Mutating an antibody interface with the transcriptional regulator MntR

The chosen site on MntR posed a problem of mixed chemistry. Its helices and adjoining loops placed acidic and basic side chains among apolar ones, so an antibody had to cover hydrocarbon surface without stranding nearby charges away from water.

The target sequence was: MITKSVEDYLEAIYNLIEKKGYARTIDIANHLKIRSTSVTEMLQKLDKEGFIIYEKYRGIKLTSKGEEIAKSVKKRHEILARFLEILGVEREIAEEDACSIEHSVHPETMERLSKFVEFVSSAPKDPKWLEHFEHYVRTGEHPECE

The starting antibody Fv was: VH: QVQLVQSGAEVKKPGSSVKVSCKASGGSFSYTPLSWVRQAPGQGLEWMGWILELFDKTNYAQKFQGRVIITADESSNTAYMELNSLKSEDTAVYYCAKGSQFYPRGRGPSGSEYKMIWGQGTMVTVSS VL: DIVLTQTPLSLPVSLGDQASISCRSSQSLLDSDGDDDFHWYLQKPGQSPKLLIYKVSNRASGVPDRFSGSGSGTDFTLKISRVEAEDLGVYFCSQTDYSGRMTFGAGTKLELK

Folding the sequences together gives this model.
Amino acid sequence: MITKSVEDYLEAIYNLIEKKGYARTIDIANHLKIRSTSVTEMLQKLDKEGFIIYEKYRGIKLTSKGEEIAKSVKKRHEILARFLEILGVEREIAEEDACSIEHSVHPETMERLSKFVEFVSSAPKDPKWLEHFEHYVRTGEHPECE
Amino acid sequence: QVQLVQSGAEVKKPGSSVKVSCKASGGSFSYTPLSWVRQAPGQGLEWMGWILELFDKTNYAQKFQGRVIITADESSNTAYMELNSLKSEDTAVYYCAKGSQFYPRGRGPSGSEYKMIWGQGTMVTVSS
Amino acid sequence: DIVLTQTPLSLPVSLGDQASISCRSSQSLLDSDGDDDFHWYLQKPGQSPKLLIYKVSNRASGVPDRFSGSGSGTDFTLKISRVEAEDLGVYFCSQTDYSGRMTFGAGTKLELK
Repeated sequence: MITKSVEDYLEAIYNLIEKKGYARTIDIANHLKIRSTSVTEMLQKLDKEGFIIYEKYRGIKLTSKGEEIAKSVKKRHEILARFLEILGVEREIAEEDACSIEHSVHPETMERLSKFVEFVSSAPKDPKWLEHFEHYVRTGEHPECE
Repeated sequence: QVQLVQSGAEVKKPGSSVKVSCKASGGSFSYTPLSWVRQAPGQGLEWMGWILELFDKTNYAQKFQGRVIITADESSNTAYMELNSLKSEDTAVYYCAKGSQFYPRGRGPSGSEYKMIWGQGTMVTVSS
Repeated sequence: DIVLTQTPLSLPVSLGDQASISCRSSQSLLDSDGDDDFHWYLQKPGQSPKLLIYKVSNRASGVPDRFSGSGSGTDFTLKISRVEAEDLGVYFCSQTDYSGRMTFGAGTKLELK
């Protein structure tokens, strides 16, 4: 069973490796804002379960199994963060809220969100209904037809 | 701010293939389409297709359908355009280009600032 | 298929002249929202295209106010009130359709007489 905590760790490891080329225990602890001892305990568990290869003093590598999960979580994160930005949420807040939500969303909901974000993102310009939505947010009223 | 850096010039024989890369730096290109556009010497600009990497979605101009393959590698933040069965008329500068991300509320749909970022171009010469 | 027809293809000028470039679309570019997804680019020798005017009349960041765009539907115009040396190059009109396909005009070369 893949837990929220396991997903958080695998995503953090993936992002650190992508950004820096490596992931160390201290980097993960700082990223997740938790104690290094808790990180070490989880890394040992992830290694035992085949999600990572953990060698003390040599850093951390994802296995194929771990990488697949991390990529899936990152994709869910990106879709959720983008959806929130489309609604008009500031980018930094959208990123934080996406982190909070991404582990709790059912596959059916994620599928619909993914198609919605794809629909908006593949358009050459912002849709008129978003302009109407922004008007409603500002005034509490639907825009008049012209 | 995203910058697009393309691979170097290539000289190819007719019937061969070319694969041009476009690496994004200073951000990600996964949220909006990345287009490939070419320009033959002394000619105008011709759109070839786009990719929306987050969704593995591509769209090709009819003229290039069956000859062009546009791909992306998220881990290296790089898009690729492969053009097969090259002819002399494929001699051109090949550009990647990307529009800016959708802006946050307050800079949203109406009155949004629009940006288009272009790579430096890659000269592909097809000659015998 | 949308065709953009630019005129003229070559526009010789003296520095300080006013310049005007036209672009005509084979179909109306007004979308259901009443907006034209129509843009102007400038390409200087040896460089990639640079966005000049977006959505008909909006100047891109850093573009001087001597550039103005106008038009609607099928007919669009780019004007330069006082041509400077840095304005020389090839100007392209462009549109993007609902599928994200881009179409470009053939270009107008702004050059010294």

All structures and binding effects described here were computed, and none was measured. Antibody residues carry the prefix H: (heavy chain) or L: (light chain), target residues carry none, and numbering is sequential along each chain. Each candidate was built on the best design so far, called the reference, and compared with it.

The first candidate carried L:D37L in CDR-L1, where the aspartate had rested against K125 of a target loop. Predicted binding was much stronger, and this became the reference. The leucine packed against both P124 and K125, while L:D33 and L:D35 gained salt bridges to K125. It probably suited the proline ring and the hydrocarbon stem of the lysine, leaving the charged tip to the neighbouring aspartates.

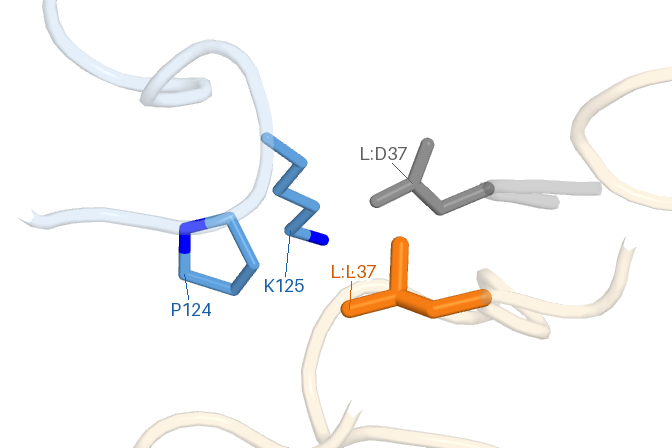
L:D37L beside P124 and K125, with the old side chain in gray, the new one in orange and target residues in blue. The close-ups each come from a single predicted structure, whose polar contacts are dashed; some don't hold up in repeat predictions, and the text doesn't count them.

H:Y103L replaced a CDR-H3 tyrosine that only grazed E85. The predicted effect was neutral, and the reference was retained. The leucine found no lasting contact, suggesting that little depended on this side chain in that pose.

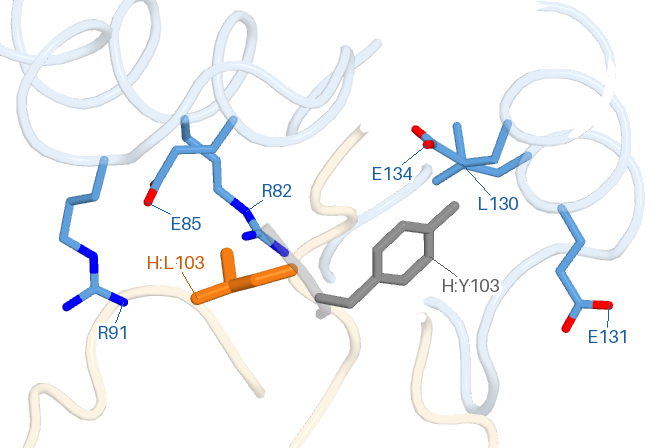
H:Y103L with target residues including R82, E85 and L130.

The adjacent proline, also in marginal contact with E85, was changed by H:P104W. Affinity was expected to stay about the same, so the mutation was set aside. The tryptophan lay against D126, P127 and L130, but H:S75 lost its contact with E18. Added contact alone did not ensure a predicted gain.

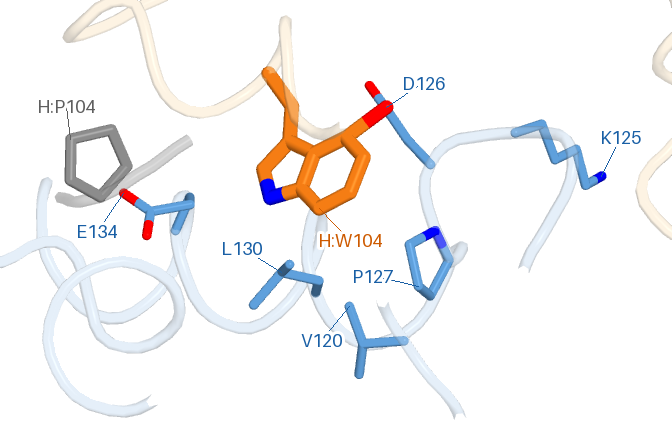
H:P104W near D126, P127 and L130, with the old binder superposed on the new pose.

The next candidate combined H:G99R, at a CDR-H3 glycine without steady target contact, and H:P104G, at the proline beside E85. It was superior by the score, and both mutations were carried forward. The pose shifted: H:R99 hydrogen-bonded to the backbone of A123, and H:G104 lightly brushed E85, G88 and V89. The arginine may have anchored the loop while the glycine let it relax, but their contributions were not separated. H:E113 now lay close to the like-charged D126.

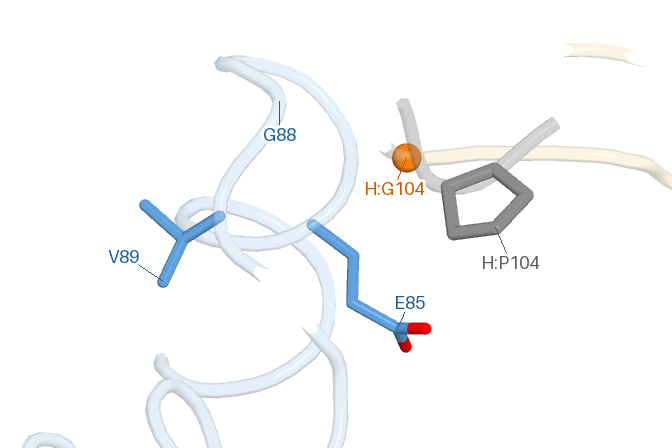
H:P104G beside E85, G88 and V89.

H:F102L, H:Y103L and, in CDR-L3, L:S99N were then tested together. In the new reference the phenylalanine skimmed D126, the tyrosine packed against E85, I86 and V120, and the serine had no stable partner. The set was predicted to be harmless but no help, and was not kept. H:L102 met S121, H:L103 lay against D126 with a hydrogen bond from its backbone, and L:N99 remained free. These gains perhaps offset the lost tyrosine packing and a lost bond from H:Y31 to S121.

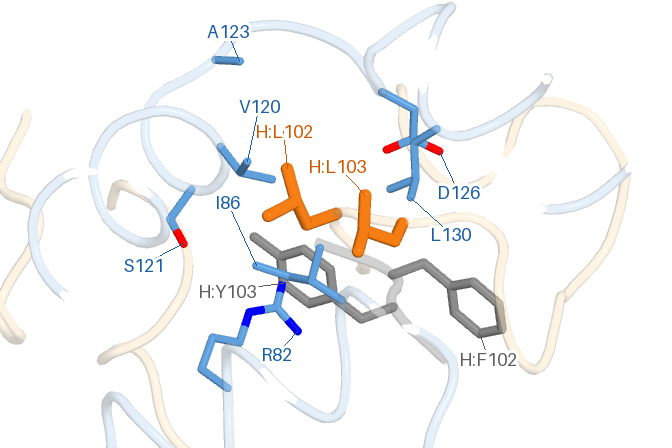
H:Y103L and H:F102L among target residues including I86, V120, S121 and D126.

Another candidate joined H:Q101S, H:G104L and H:R107T. The glutamine had no steady contact, the glycine was at the edge of E85, G88 and V89, and the arginine grazed I86 and L130. Predicted binding was essentially unchanged, and the reference stood. Of the new residues only the leucine reached the target, faintly at D126, so one set of marginal contacts seemed to have replaced another.

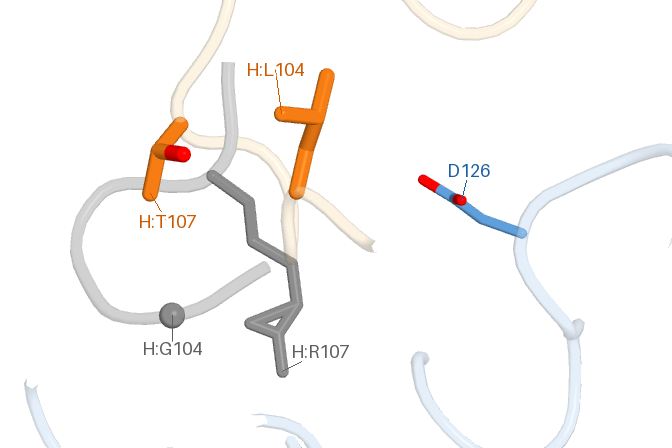
H:G104L and H:R107T with D126, the old binder superposed on the new pose.

H:L54Y was combined with H:R99M and H:Y103W. The CDR-H2 leucine had packed against K75, E78 and I79 and bonded to K75 through its backbone; the arginine had held the A123 backbone; the tyrosine had covered E85, I86 and V120. The predicted effect was negative, and the candidate was dropped. H:Y54 kept the same partners and H:W103 spread over R82, I86, V120, S121 and L130, but H:M99 lost touch with the target. Methionine cannot replace the arginine's side-chain hydrogen bond, a plausible cause, although H:Q101 now bonded to A123 and no mutation was isolated.

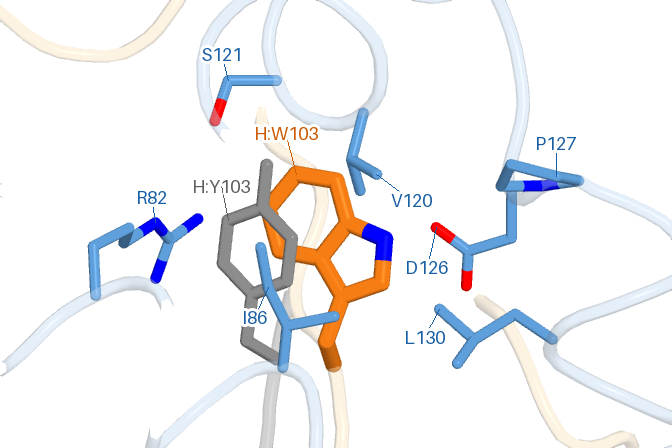
H:Y103W with target residues including R82, I86, V120, S121 and L130.

H:F102L returned alongside H:E113N and L:Y98K. The phenylalanine had scarcely reached D126, the glutamate had pressed against that same acid, and the tyrosine had packed on P124. The candidate was level with the reference by the score and did not replace it. H:N113 hydrogen-bonded to D126, H:L102 made no lasting contact, and L:K98 only brushed P124. Relief of charge repulsion may have been cancelled by poorer packing on the proline.

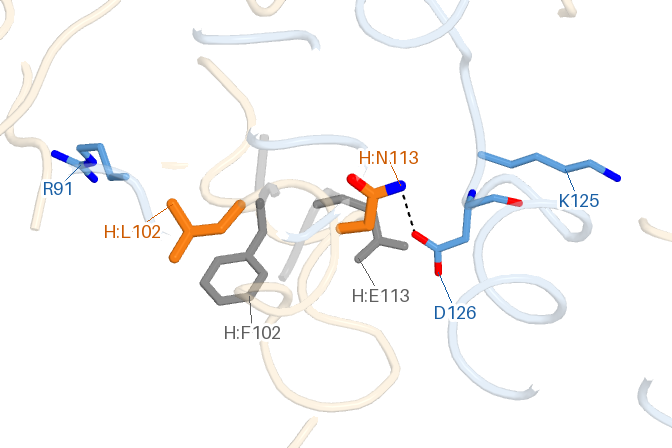
H:E113N and H:F102L with R91, K125 and D126.

H:L54R and L:Y98W altered the leucine lying on K75, E78 and I79 and the tyrosine lying on P124. The pair was expected to reduce affinity and was discarded. The tryptophan packed against P124 and K125. The arginine formed a salt bridge with E78 but gave up the leucine's packing and backbone bond, and H:D56 lost its salt bridge to K75. An exposed ion pair was probably poor compensation, though the tryptophan may have shared responsibility.

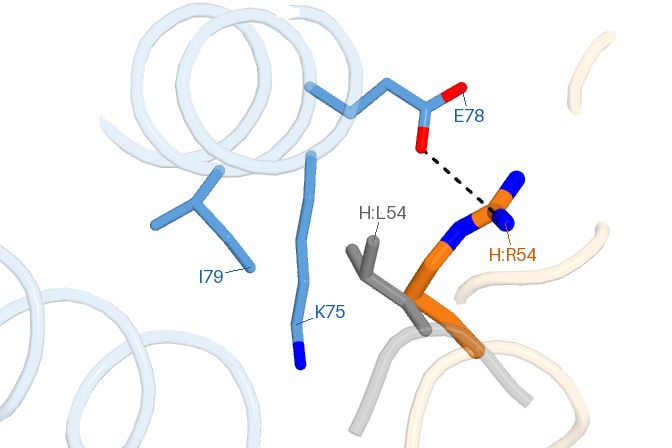
H:L54R beside K75, E78 and I79.

H:Y114R removed a CDR-H3 tyrosine that rested on K125. No appreciable change in affinity was predicted, and the tyrosine stayed. The arginine had no steady partner, but H:Y31 gained a hydrogen bond to R82 and L:D35 a salt bridge to K128, which may have balanced the loss.

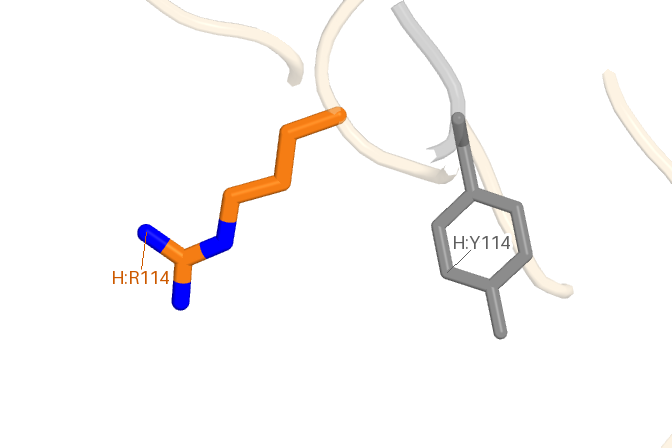
H:Y114R with the old binder superposed on the new pose and no target residue close enough to draw.

L:D35Q neutralised one of the CDR-L1 aspartates paired with K125. The mutation was predicted to be harmless, without benefit, and was not adopted. The glutamine did not engage the target, and several CDR-H3 contacts rearranged. The salt bridge was perhaps dispensable because other aspartates lay near the lysine.

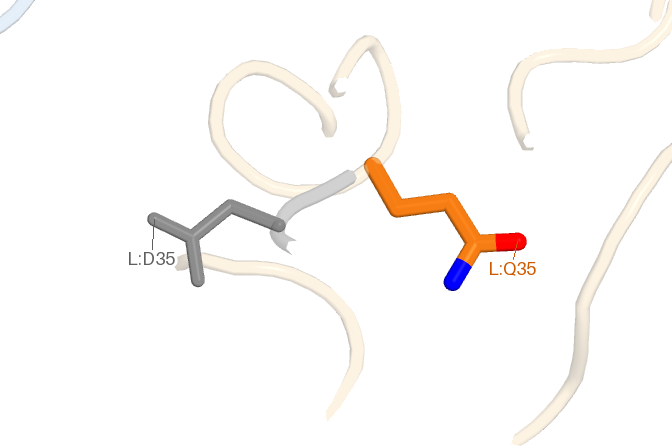
L:D35Q with the old binder superposed on the new pose and no target residue within drawing range.

H:Q101W, H:F102L and H:E113S were introduced together, replacing the unengaged glutamine, the phenylalanine that skimmed D126 and the glutamate crowded against D126. The combination was expected to enhance affinity and became the reference. H:W101 packed against R82, I86 and S121 and hydrogen-bonded to E85, while H:L102 had no steady contact. H:S113 bonded to D126, and H:Y114 reached that residue's backbone. The indole appeared suited to this mixed surface, offering a broad apolar face and a hydrogen-bond donor. Since H:F102L and removal of the charge at H:E113 had already featured in a neutral candidate, the tryptophan was the likeliest contributor, though it was not tested alone.

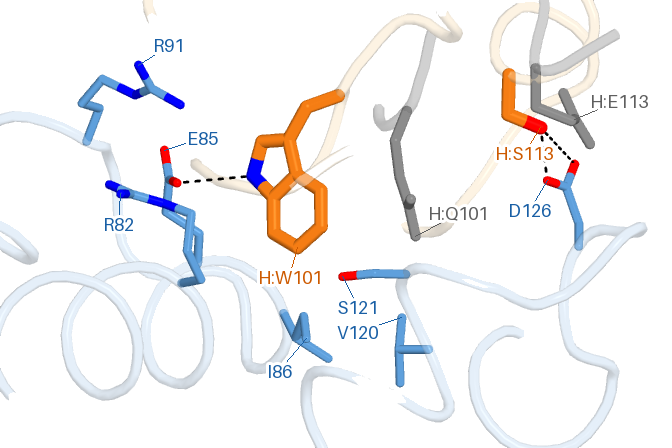
H:Q101W and H:E113S with target residues including R82, E85, I86, S121 and D126.

The following candidate carried H:W101R, H:Y103L and H:S112G. The tryptophan had spanned R82, E85, I86 and S121, the tyrosine had covered E85, I86, V120 and L130, and the serine had no stable contact. Predicted binding was weaker, so the reference remained. H:R101 merely grazed D126, H:L103 moved to A123 and K125, and H:G112 stayed free. Withdrawing both aromatic rings from the surface around I86 was the probable cost.

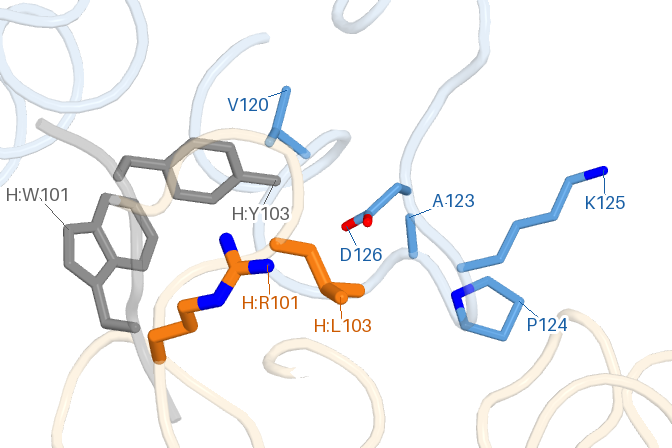
H:Y103L and H:W101R near V120, A123, K125 and D126, with the old binder superposed on the new pose.

H:L52S, H:W101Y and H:R105L changed a CDR-H2 leucine packed on S121 and S122, the same tryptophan, and an arginine by then without a steady partner. This candidate was inferior by the score and was not retained. The pose shifted, H:S52 made no lasting contact, H:Y101 only brushed I86 and S121, and H:L105 just reached E134. Smaller side chains at H:52 and H:101 seemed to leave the area around S121 poorly covered, and either could have mattered.

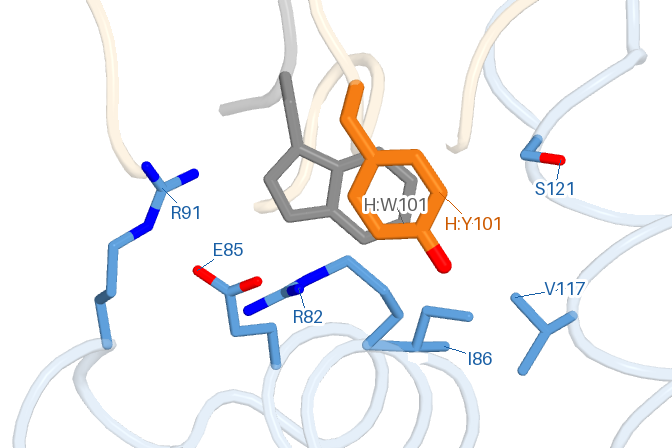
H:W101Y with target residues including R82, E85, I86 and S121.

L:S99N was next examined alone, at a serine that did not engage the target. Its predicted effect was negligible, and it was not carried forward. The asparagine was equally unengaged, as would be expected outside the contact surface.

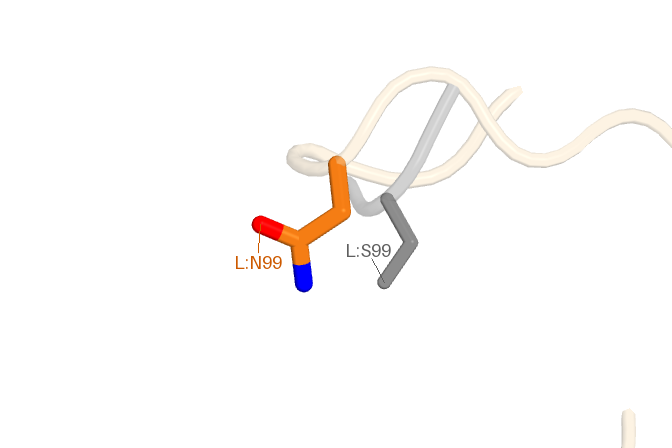
L:S99N, with no target residue near enough to be shown.

H:S112G likewise changed a serine with no steady target contact. The candidate was about equal to the reference by the score, and the serine was kept. The glycine found no partner, and H:Y114 lost its packing on D126 at no evident cost. This made the glycine an unlikely cause of the earlier decline in which it took part.

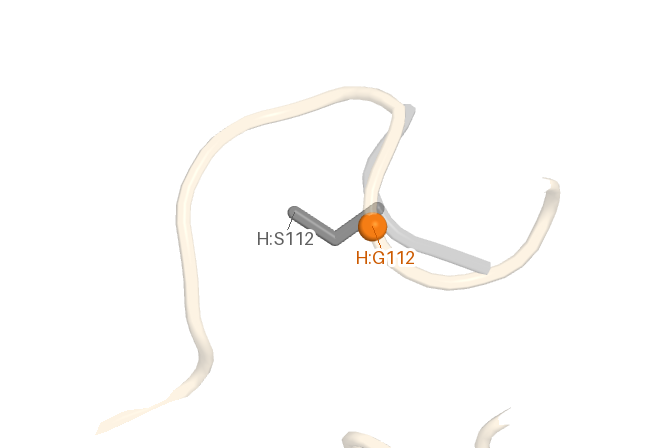
H:S112G, with no target residue close enough to draw.

H:W101R was paired with H:S110G, replacing the tryptophan set against R82, E85, I86 and S121 and a serine without stable contacts. The pair was predicted to be harmful, and the reference held. Neither new residue engaged the target. Because the serine had no contact to lose, removal of the indole was the more likely explanation, although an effect of glycine on the loop could not be excluded.

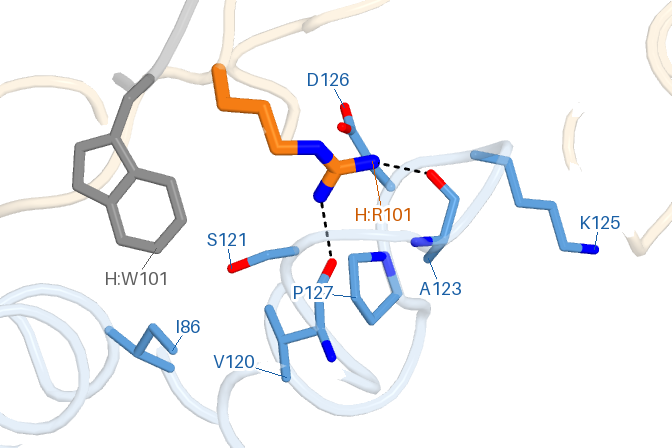
H:W101R with target residues including I86, V120, S121 and D126.

The best design overall carried L:D37L, H:G99R, H:P104G, H:Q101W, H:F102L and H:E113S. Its predicted binding was far stronger than that of the starting antibody, and its interface was modelled with confidence.

Its sequence was: VH: QVQLVQSGAEVKKPGSSVKVSCKASGGSFSYTPLSWVRQAPGQGLEWMGWILELFDKTNYAQKFQGRVIITADESSNTAYMELNSLKSEDTAVYYCAKRSWLYGRGRGPSGSSYKMIWGQGTMVTVSS VL: DIVLTQTPLSLPVSLGDQASISCRSSQSLLDSDGDDLFHWYLQKPGQSPKLLIYKVSNRASGVPDRFSGSGSGTDFTLKISRVEAEDLGVYFCSQTDYSGRMTFGAGTKLELK

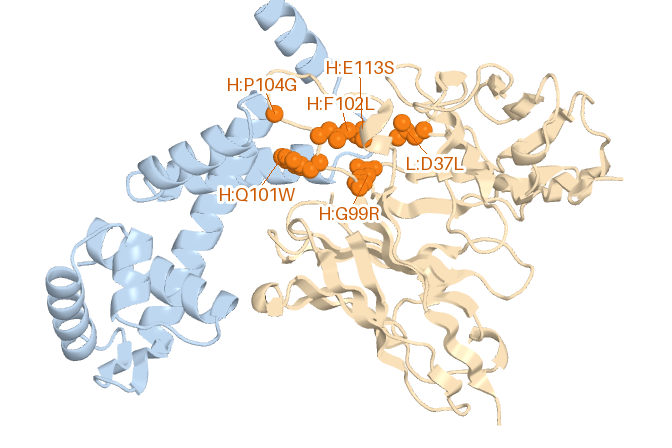
The whole final complex, with the target in pale blue, the binder in pale orange and side chains that differ from the start as orange spheres.

The predictions favored apolar cover for the target's hydrocarbon surfaces, with polar partners around them. The clearest preference was for leucine over aspartate at L:37, against P124 and K125, with L:D31, L:D33 and L:D35 meeting the lysine's charge, although the last appeared dispensable. Tryptophan was favored at H:101, where it covered R82, I86 and S121 and bonded to E85, beside H:Y103 on I86, V120 and L130. With less certainty, the predictions favored arginine at H:99 to bond to the A123 and P124 backbone, glycine at H:104 for a backbone bond with E85, and a neutral hydrogen-bond donor at H:113 facing D126.

In CDR-H2, they favored keeping the leucines at H:52, on S121 and S122, and H:54, on K75 and E78, next to the untested H:F55 on V117 and the salt bridges of H:D56 to K75 and H:K57 to E118. The changes to avoid, all judged from combined mutations, were replacing H:W101 with arginine or tyrosine, removing the donor at H:99, shrinking H:L52, and trading the packing of H:L54 for a salt bridge.